# Fitting a minibinder to enamine/imine deaminase

This site on enamine/imine deaminase posed a mixed chemical problem: a loop bearing aromatic side chains lay beside a helix rich in charged ones. A binder had to cover greasy surface while accommodating polar groups that are costly to pull out of water.

The target sequence: MAKSFDPSDLWSPFGAFSQAVIVGEGKTIYLKGQVSLGPDGEVVGEGDMAAQVAQVLKNISCVLDAMGGRMSDIVSLQQFTSDIQAFMRCAEIRSRFFDAPYPVTTTLEISSLYDARLLVEITAIAEIPVSRFVMPDAALEKHQ

The starting 92-residue minibinder: GLNITVSELIRAFEEASDGKYTMSEDDAKELIEILKANEGASREKLQNIFNEQLMGILMEDDGVDPASMDGEDFQSLINMMKRAFDAVMAYR

Here is the predicted structure of the unmutated complex.
């Protein structure tokens, strides 16, 4: 079971993150970085950071749900954005998807994503407890 | 519930920052709305939302650049945000 850890002799977190997360023996899942594409590949929320953050987090949730995971199973986030000021102002939207204990995070401003209409990409790592993990059927078919 | 006006929030913020930073009326109104919408959350969660939203405001409106700060300046910024939050939450 993953546990968060903030050393007492290090600066204290000021947001929804932990200084460290110690993973247990659950199933580790590396998610592909998610961007604001809907189910048919359309850009959702063009010019709208808030809409894109919400869609990205929904896409991450979708991947986890398919394996019995939840957003609370996320241990690590790497957050890449072309507009850091706008991204930081989406704190309330991000808070809808997370509660303590929080993942570790890295947040960076970059020149652009591969499509300039996409404003944010978030790459997650999760640890799903073995009691909840479900192997998706597509993964089983590829390995039979 | 939270009972604070836009003017009171702006004054609390200016006092917490010793007048170093400013906040527009629109930003103050948005911050009040966000805190009211989340008034059922734990104090820790409200603090995190407040701090991250305020950091975005400071970066956009006051030119704050956390990456260029040394540790002492960064700690002072975090302490100021905590003072501002405590002052705002005193209106509950």
């Amino acid at each position: 079971m993953a546990k968060s850890f903030d050393p007492s002799d290090l600066w204290s977190p000021f947001g929804a993150f932990s200084q460290a997360v110690i993973v247990g023996e659950g199933k580790t899942i590396y998610l592909k970085g998610q961007v604001s594409l809907g189910p048919d590949g359309e850009v959702v929320g063009e010019g709208d950071m808030a809409a894109q953050v919400a869609q990205v987090l929904k896409n991450i949730s979708c991947v986890l749900d398919a394996m019995g995971g939840r957003m609370s199973d996320i241990v690590s986030l790497q957050q890449f954005t072309s507009d850091i000021q706008a991204f930081m102002r989406c704190a309330e939207i991000r808070s809808r998807f997370f509660d303590a204990p929080y993942p570790v995070t890295t947040t960076l401003e970059i020149s652009s994503l591969y499509d300039a209409r996409l404003l944010v990409e978030i790459t997650a790592i999760a640890e799903i407890p073995v009691s909840r993990f479900v192997m998706p059927d597509a993964a089983l078919e590829k390995h039979q | 519930g939270l009972n604070i006006t836009v003017s009171e929030l702006i004054r609390a913020f200016e006092e917490a920052s010793d007048g170093k930073y400013t906040m527009s009326e629109d930003d103050a109104k948005e911050l009040i709305e966000i805190l009211k919408a989340n008034e059922g959350a734990s104090r820790e969660k409200l603090q995190n939302i407040f701090n991250e939203q305020l950091m975005g405001i400071l970066m956009e409106d006051d030119g704050v650049d956390p990456a260029s700060m040394d540790g002492e300046d960064f700690q002072s910024l975090i302490n100021m945000m905590k003072r501002a939050f405590d002052a705002v939450m005193a209106y509950r």

All structures and outcomes here were predicted by computer, and none was tested in the lab. The binder's third helix made most of the starting contacts, supported by its second and fourth. Each candidate was built from, and compared with, the best design so far.

## Ala41Lys

Binder Ala41 sat in a loop and had no lasting contact with the target. Lysine registered as a possible no-op for affinity and was not kept. It found no steady partner either, which probably explained the indifference.

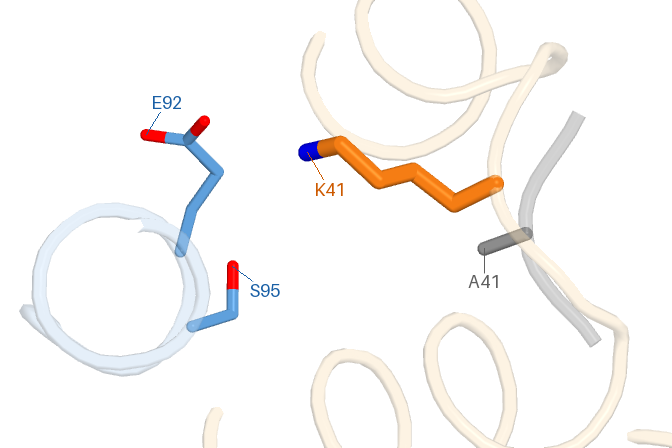
Ala41Lys, with the old side chain in gray, the new one in orange, and target Glu92 and Ser95 in blue. These views use one predicted model apiece and draw its polar contacts as dashes; the text follows the consensus of the predictions, so the two can differ.

## Asn48Tyr/Gly56Leu

On the binder's third helix, Asn48 rested against target Gly15 and Ala16, while Gly56 grazed target Gln85, Met88 and Arg89. Modeling suggested a large loss of affinity with these substitutions. No reliable bound arrangement emerged. Either bulkier side chain might have crowded the interface.

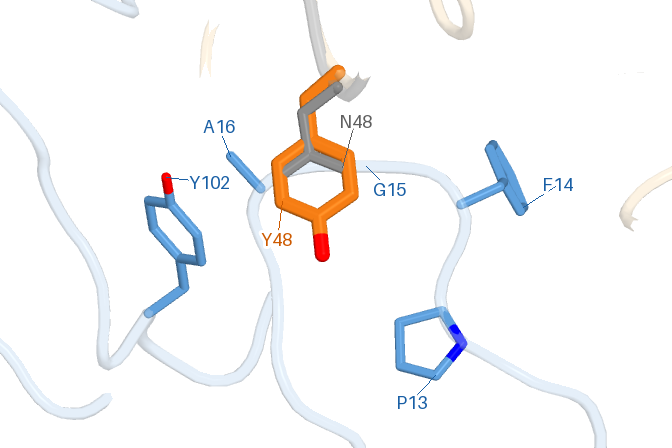
Asn48Tyr with target Phe14, Gly15, Ala16 and Tyr102.

## Gly56Trp

This candidate changed only binder Gly56, beside target Gln85, Met88 and Arg89. Tryptophan was predicted to hurt binding. The complex again could not be modeled with confidence, perhaps because the large ring lacked room.

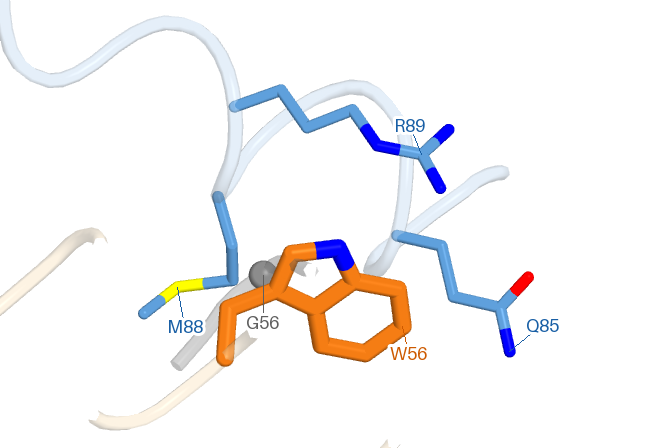
Gly56Trp with target Gln85, Met88 and Arg89.

## Gln53His

Binder Gln53, on the third helix, leaned on target Arg89. With histidine, predicted binding improved, making this the best design so far. His53 kept the packing and added a hydrogen bond to Arg89's backbone. Binder Asn38 also settled against target Glu92, and binder Glu52 against target Met88 and Ala91. The compact polar ring may have seated the helix more closely.

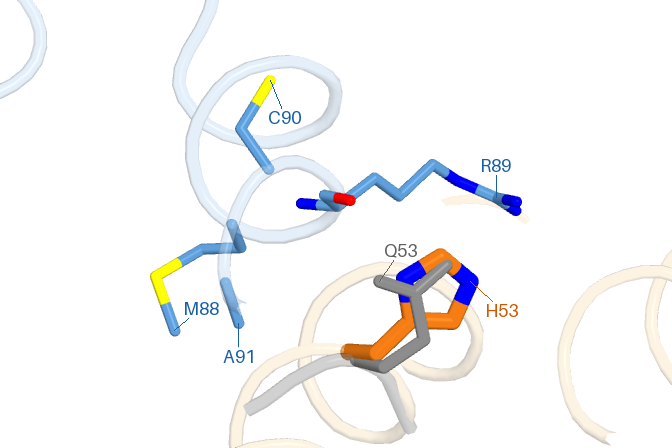
Gln53His with target Met88, Arg89, Cys90 and Ala91.

## Phe74Tyr

Binder Phe74, on the fourth helix, touched target Trp11 and Phe14. Tyrosine was flagged for a possible affinity loss. It retained Trp11 but lost Phe14, suggesting that the added hydroxyl displaced the ring within this nonpolar cluster.

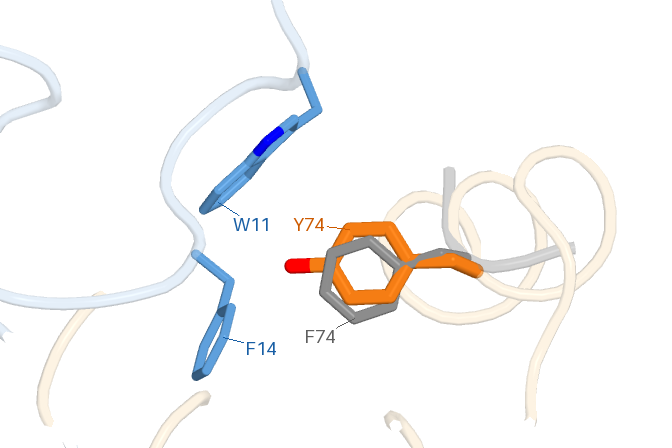
Phe74Tyr with target Trp11 and Phe14.

## Ile49Arg

Binder Ile49, on the third helix, lay against target Glu92 and Ser95. With arginine, the modeled binder lost much of its affinity and had no dependable bound position. Although the nearby glutamate offered an opposite charge, a long, flexible side chain probably could not replace isoleucine's compact packing.

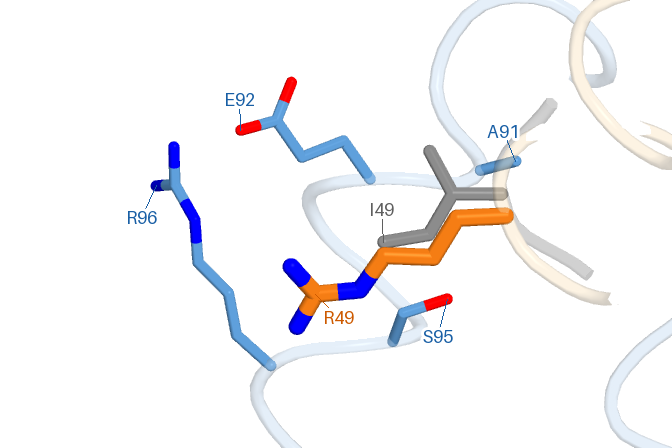
Ile49Arg with target Ala91, Glu92, Ser95 and Arg96.

## His53Phe

Binder His53 packed against target Arg89 and hydrogen-bonded to its backbone. The change to phenylalanine was expected to weaken binding. Packing survived, but the hydrogen bond disappeared, implying that histidine's ring nitrogens offered something a hydrocarbon ring could not.

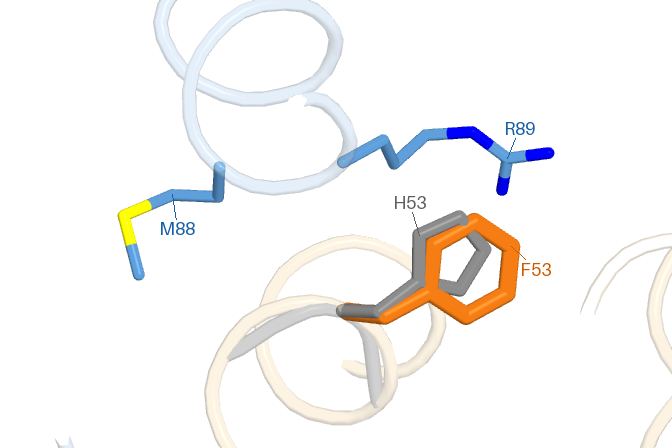
His53Phe with target Met88 and Arg89.

## Glu52Gly/Gln75Gly

Binder Glu52, on the third helix, touched target Gly15, Met88 and Ala91, hydrogen-bonded to Ala16's backbone and formed a salt bridge with Arg94. Binder Gln75, on the fourth, brushed target Trp11 and Ser12. Computed binding deteriorated with the glycines.

Gly52 only skimmed the target, Gly75 made no steady contact, and binder Met55 lost target Phe14. Reduced packing and glycine's tendency to loosen helices were plausible causes, though neither substitution was isolated.

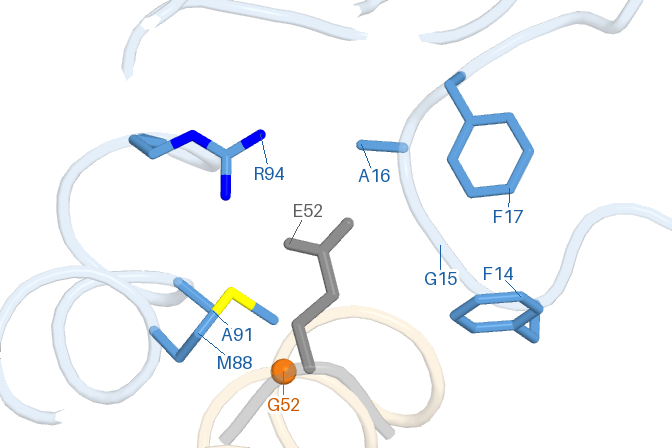
Glu52Gly with target Gly15, Ala16, Met88, Ala91 and Arg94.

## Asn48Met/Gly56Ala

Binder Asn48 contacted target Gly15 and Ala16, and binder Gly56 lightly touched target Gln85, Met88 and Arg89. This pair signaled a possible drop in affinity. Met48 kept only Gly15, while Ala56 packed against Met88 and Arg89. Binder Glu52 lost target Met88, and binder Met59 lost its backbone hydrogen bond to target Gln85. This candidate alone could not show which substitution was responsible.

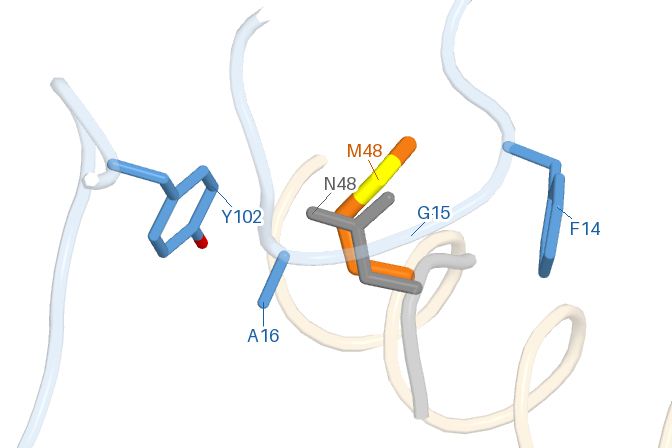
Asn48Met with target Phe14, Gly15, Ala16 and Tyr102.

## Gly56Met

Binder Gly56, still just reaching target Gln85, Met88 and Arg89, next became methionine. Modeling indicated a steep fall in affinity. Met56 packed against Met88 and Arg89, and the fourth helix gained contacts with target Trp11 and Ser12. However, binder Asp27 lost its salt bridge to target Arg89, binder Asn38 its hydrogen bond to target Glu92, and binder Glu52 its contact with target Met88. The long side chain may have tilted the binder.

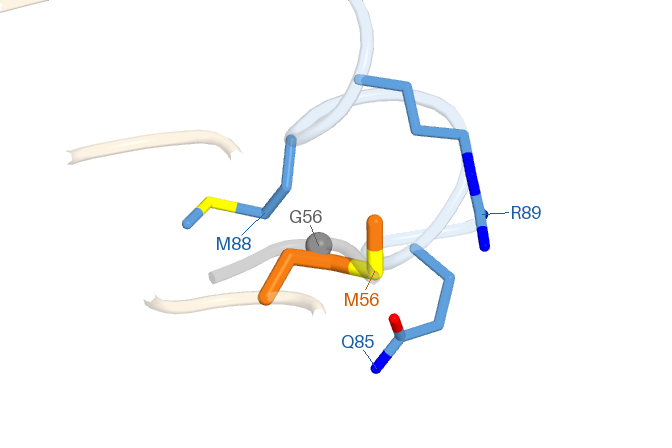
Gly56Met with target Gln85, Met88 and Arg89.

## Glu60Ser

Binder Glu60, late in the third helix, touched target Gln85 and formed a salt bridge with target Arg89. Serine was predicted to help binding and was carried forward with His53. It kept the Gln85 contact and hydrogen-bonded to Arg89. Since binder Asp27 and Glu30 already paired with that arginine, removing another carboxylate may have eased charge crowding.

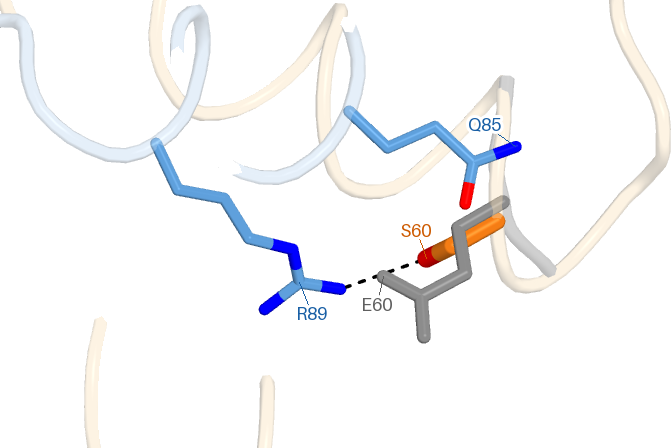
Glu60Ser with target Gln85 and Arg89.

## Ile57Trp

Binder Ile57, on the third helix, made only glancing contact with target Arg89. Relative to the best design so far, predicted binding declined with tryptophan. The ring engaged Arg89 no further. Contacts shifted elsewhere, and binder His53 lost its hydrogen bond, so the bulk probably disturbed its neighbors without adding useful packing.

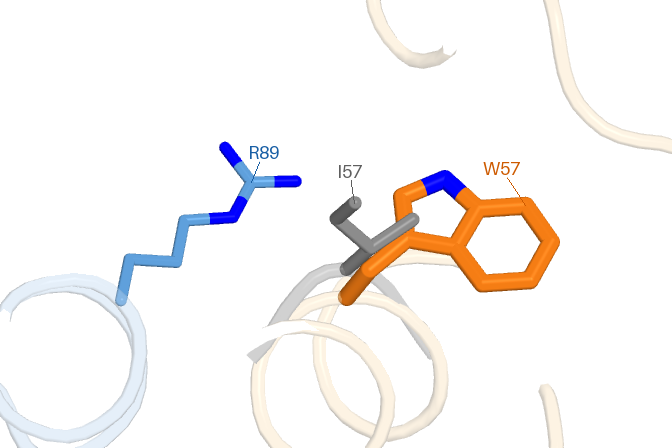
Ile57Trp with target Arg89.

## Met59Thr

Binder Met59, on the third helix, lay against target Ile84 and Gln85, with a backbone hydrogen bond to the latter. Threonine came back as a possible affinity loss. It added a hydrogen bond to Gln85 but gave up the packing, and binder Ser60 lost its bond to target Arg89. Methionine's nonpolar reach apparently mattered more than the new polar contact.

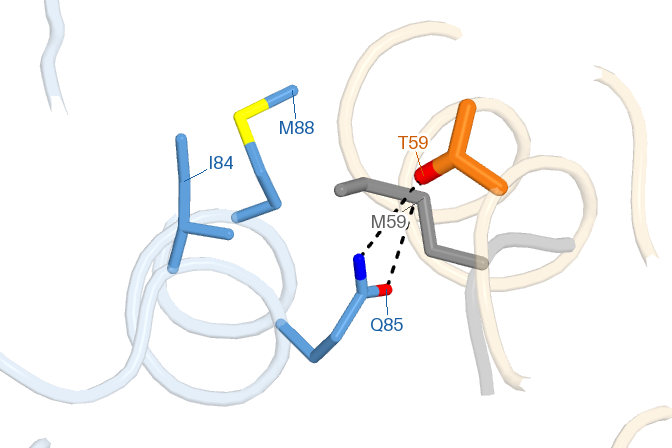
Met59Thr with target Ile84, Gln85 and Met88.

## Glu30Arg/His53Tyr

Both binder residues engaged target Arg89: Glu30 through a salt bridge from the second helix, His53 through packing and a hydrogen bond to its backbone. Modeling suggested that this candidate lost affinity. Arg30 had no stable partner, and Tyr53 kept only the packing. Charge repulsion, the missing hydrogen bond or both could have contributed.

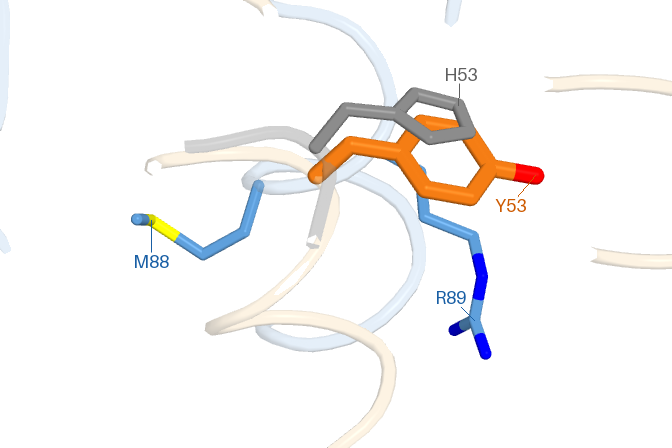
His53Tyr with target Met88 and Arg89.

## Gly56Ala

Binder Gly56, grazing target Gln85, Met88 and Arg89, now became alanine alone. The change was computed to strengthen binding and joined His53 and Ser60. Ala56 packed against Met88 and Arg89 and made a backbone hydrogen bond to Gln85, while binder Met59 gained contact with Met88.

A methyl group probably filled a gap too small for larger side chains, and alanine also favors helices. This cast suspicion on Met48 in the earlier pair, although that candidate also lacked Ser60.

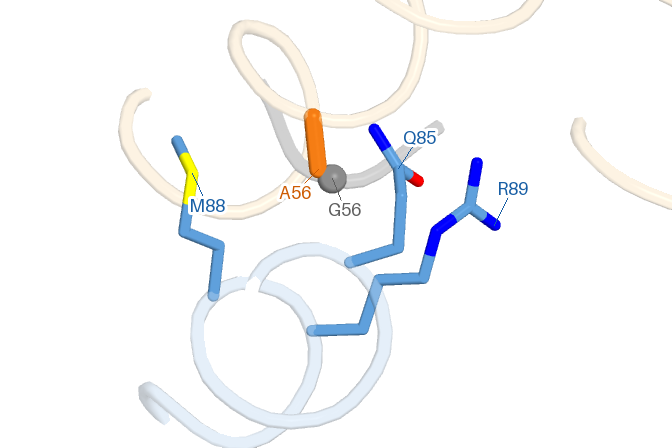
Gly56Ala with target Gln85, Met88 and Arg89.

## Asn51Gly

Binder Asn51, on the third helix, rested on target Phe14 and hydrogen-bonded to its backbone. Glycine was flagged for a possible large affinity loss. It scarcely reached Phe14, and although binder Gln47 and Lys82 gained contact there, polar links to target Arg89 and Glu92 were lost. Asparagine had probably anchored the target loop against the helix.

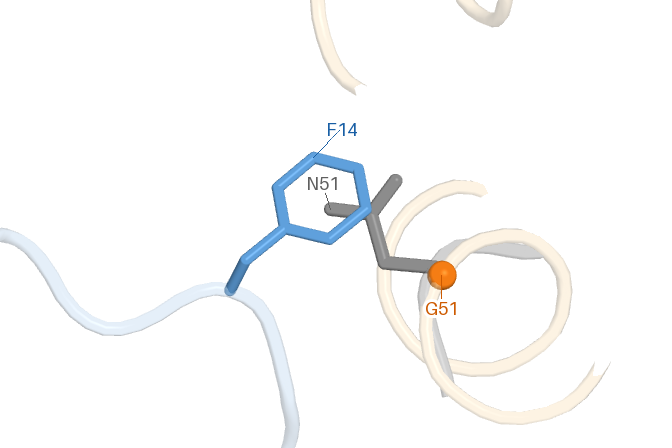
Asn51Gly with target Phe14.

## Ser60Glu

Binder Ser60, hydrogen-bonded to target Arg89, reverted to glutamate. Predicted binding deteriorated sharply. The salt bridge returned, but hydrogen bonds from binder Ala56 to target Gln85 and from binder Asn38 to target Glu92 vanished. As before, glutamate's size or charge seemed to cost more than its salt bridge repaid.

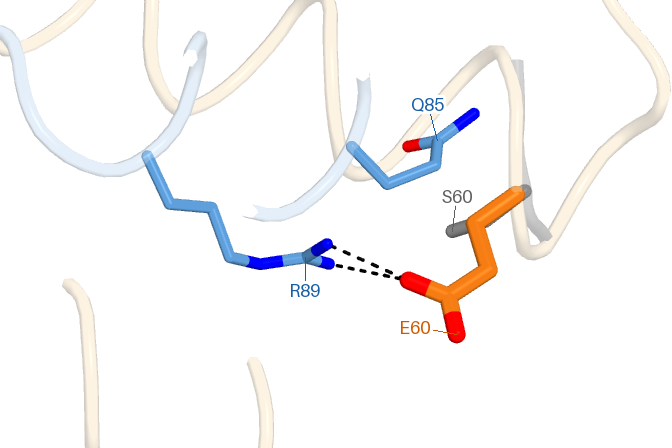
Ser60Glu with target Gln85 and Arg89.

## Asp27Gly/Glu52Ile

Binder Asp27, on the second helix, formed a salt bridge with target Arg89. Binder Glu52 touched target Gly15 and Ala91, hydrogen-bonded to Ala16's backbone and paired with Arg94. The combined change was predicted to help binding, and both substitutions were kept.

Gly27 had no lasting target contact, and binder Ser60 lost its bond to Arg89. Ile52 gave up glutamate's polar links and nestled among target Phe14, Gly15, Met88 and Ala91. Nonpolar packing there, less acidic crowding around Arg89, or both might have explained the gain.

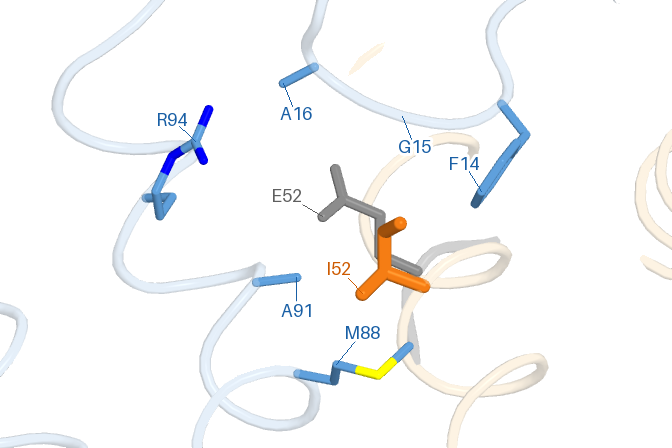
Glu52Ile with target Phe14, Gly15, Ala16, Met88, Ala91 and Arg94.

## What this target wanted from a binder

The best design overall carried Asp27Gly/Glu52Ile/Gln53His/Gly56Ala/Glu60Ser. Its interface was modeled with confidence, and it was predicted to bind far better than the starting design.

Its sequence: GLNITVSELIRAFEEASDGKYTMSEDGAKELIEILKANEGASREKLQNIFNIHLMAILMSDDGVDPASMDGEDFQSLINMMKRAFDAVMAYR

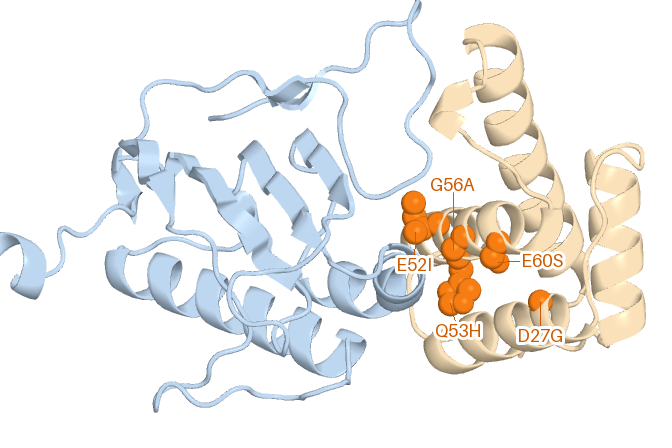
The final complex, with the target in pale blue, the binder in pale orange, and side chains that differ from the start as orange spheres.

The predictions favored nonpolar cover for target Trp11, Phe14 and Met88, supplied by binder Ile52, Met55, Met59, Phe74, Ile78 and Met81, with binder Asn51 holding the target loop's backbone. Around target Arg89, they favored alanine at binder position 56, serine over glutamate at 60, and histidine at 53, although the final model showed only packing for that ring. Binder Glu30 retained its salt bridge there. Farther along, binder Ile49 packed against target Glu92 and Ser95, and binder Lys45 paired with target Asp99.

On the binder, the predictions argued against bulky side chains at 56, tryptophan at 57, arginine at 49, tyrosine at 74, threonine at 59 and glycine at 51. Overall, they favored a close fit with a few well-placed polar groups over keeping every available salt bridge.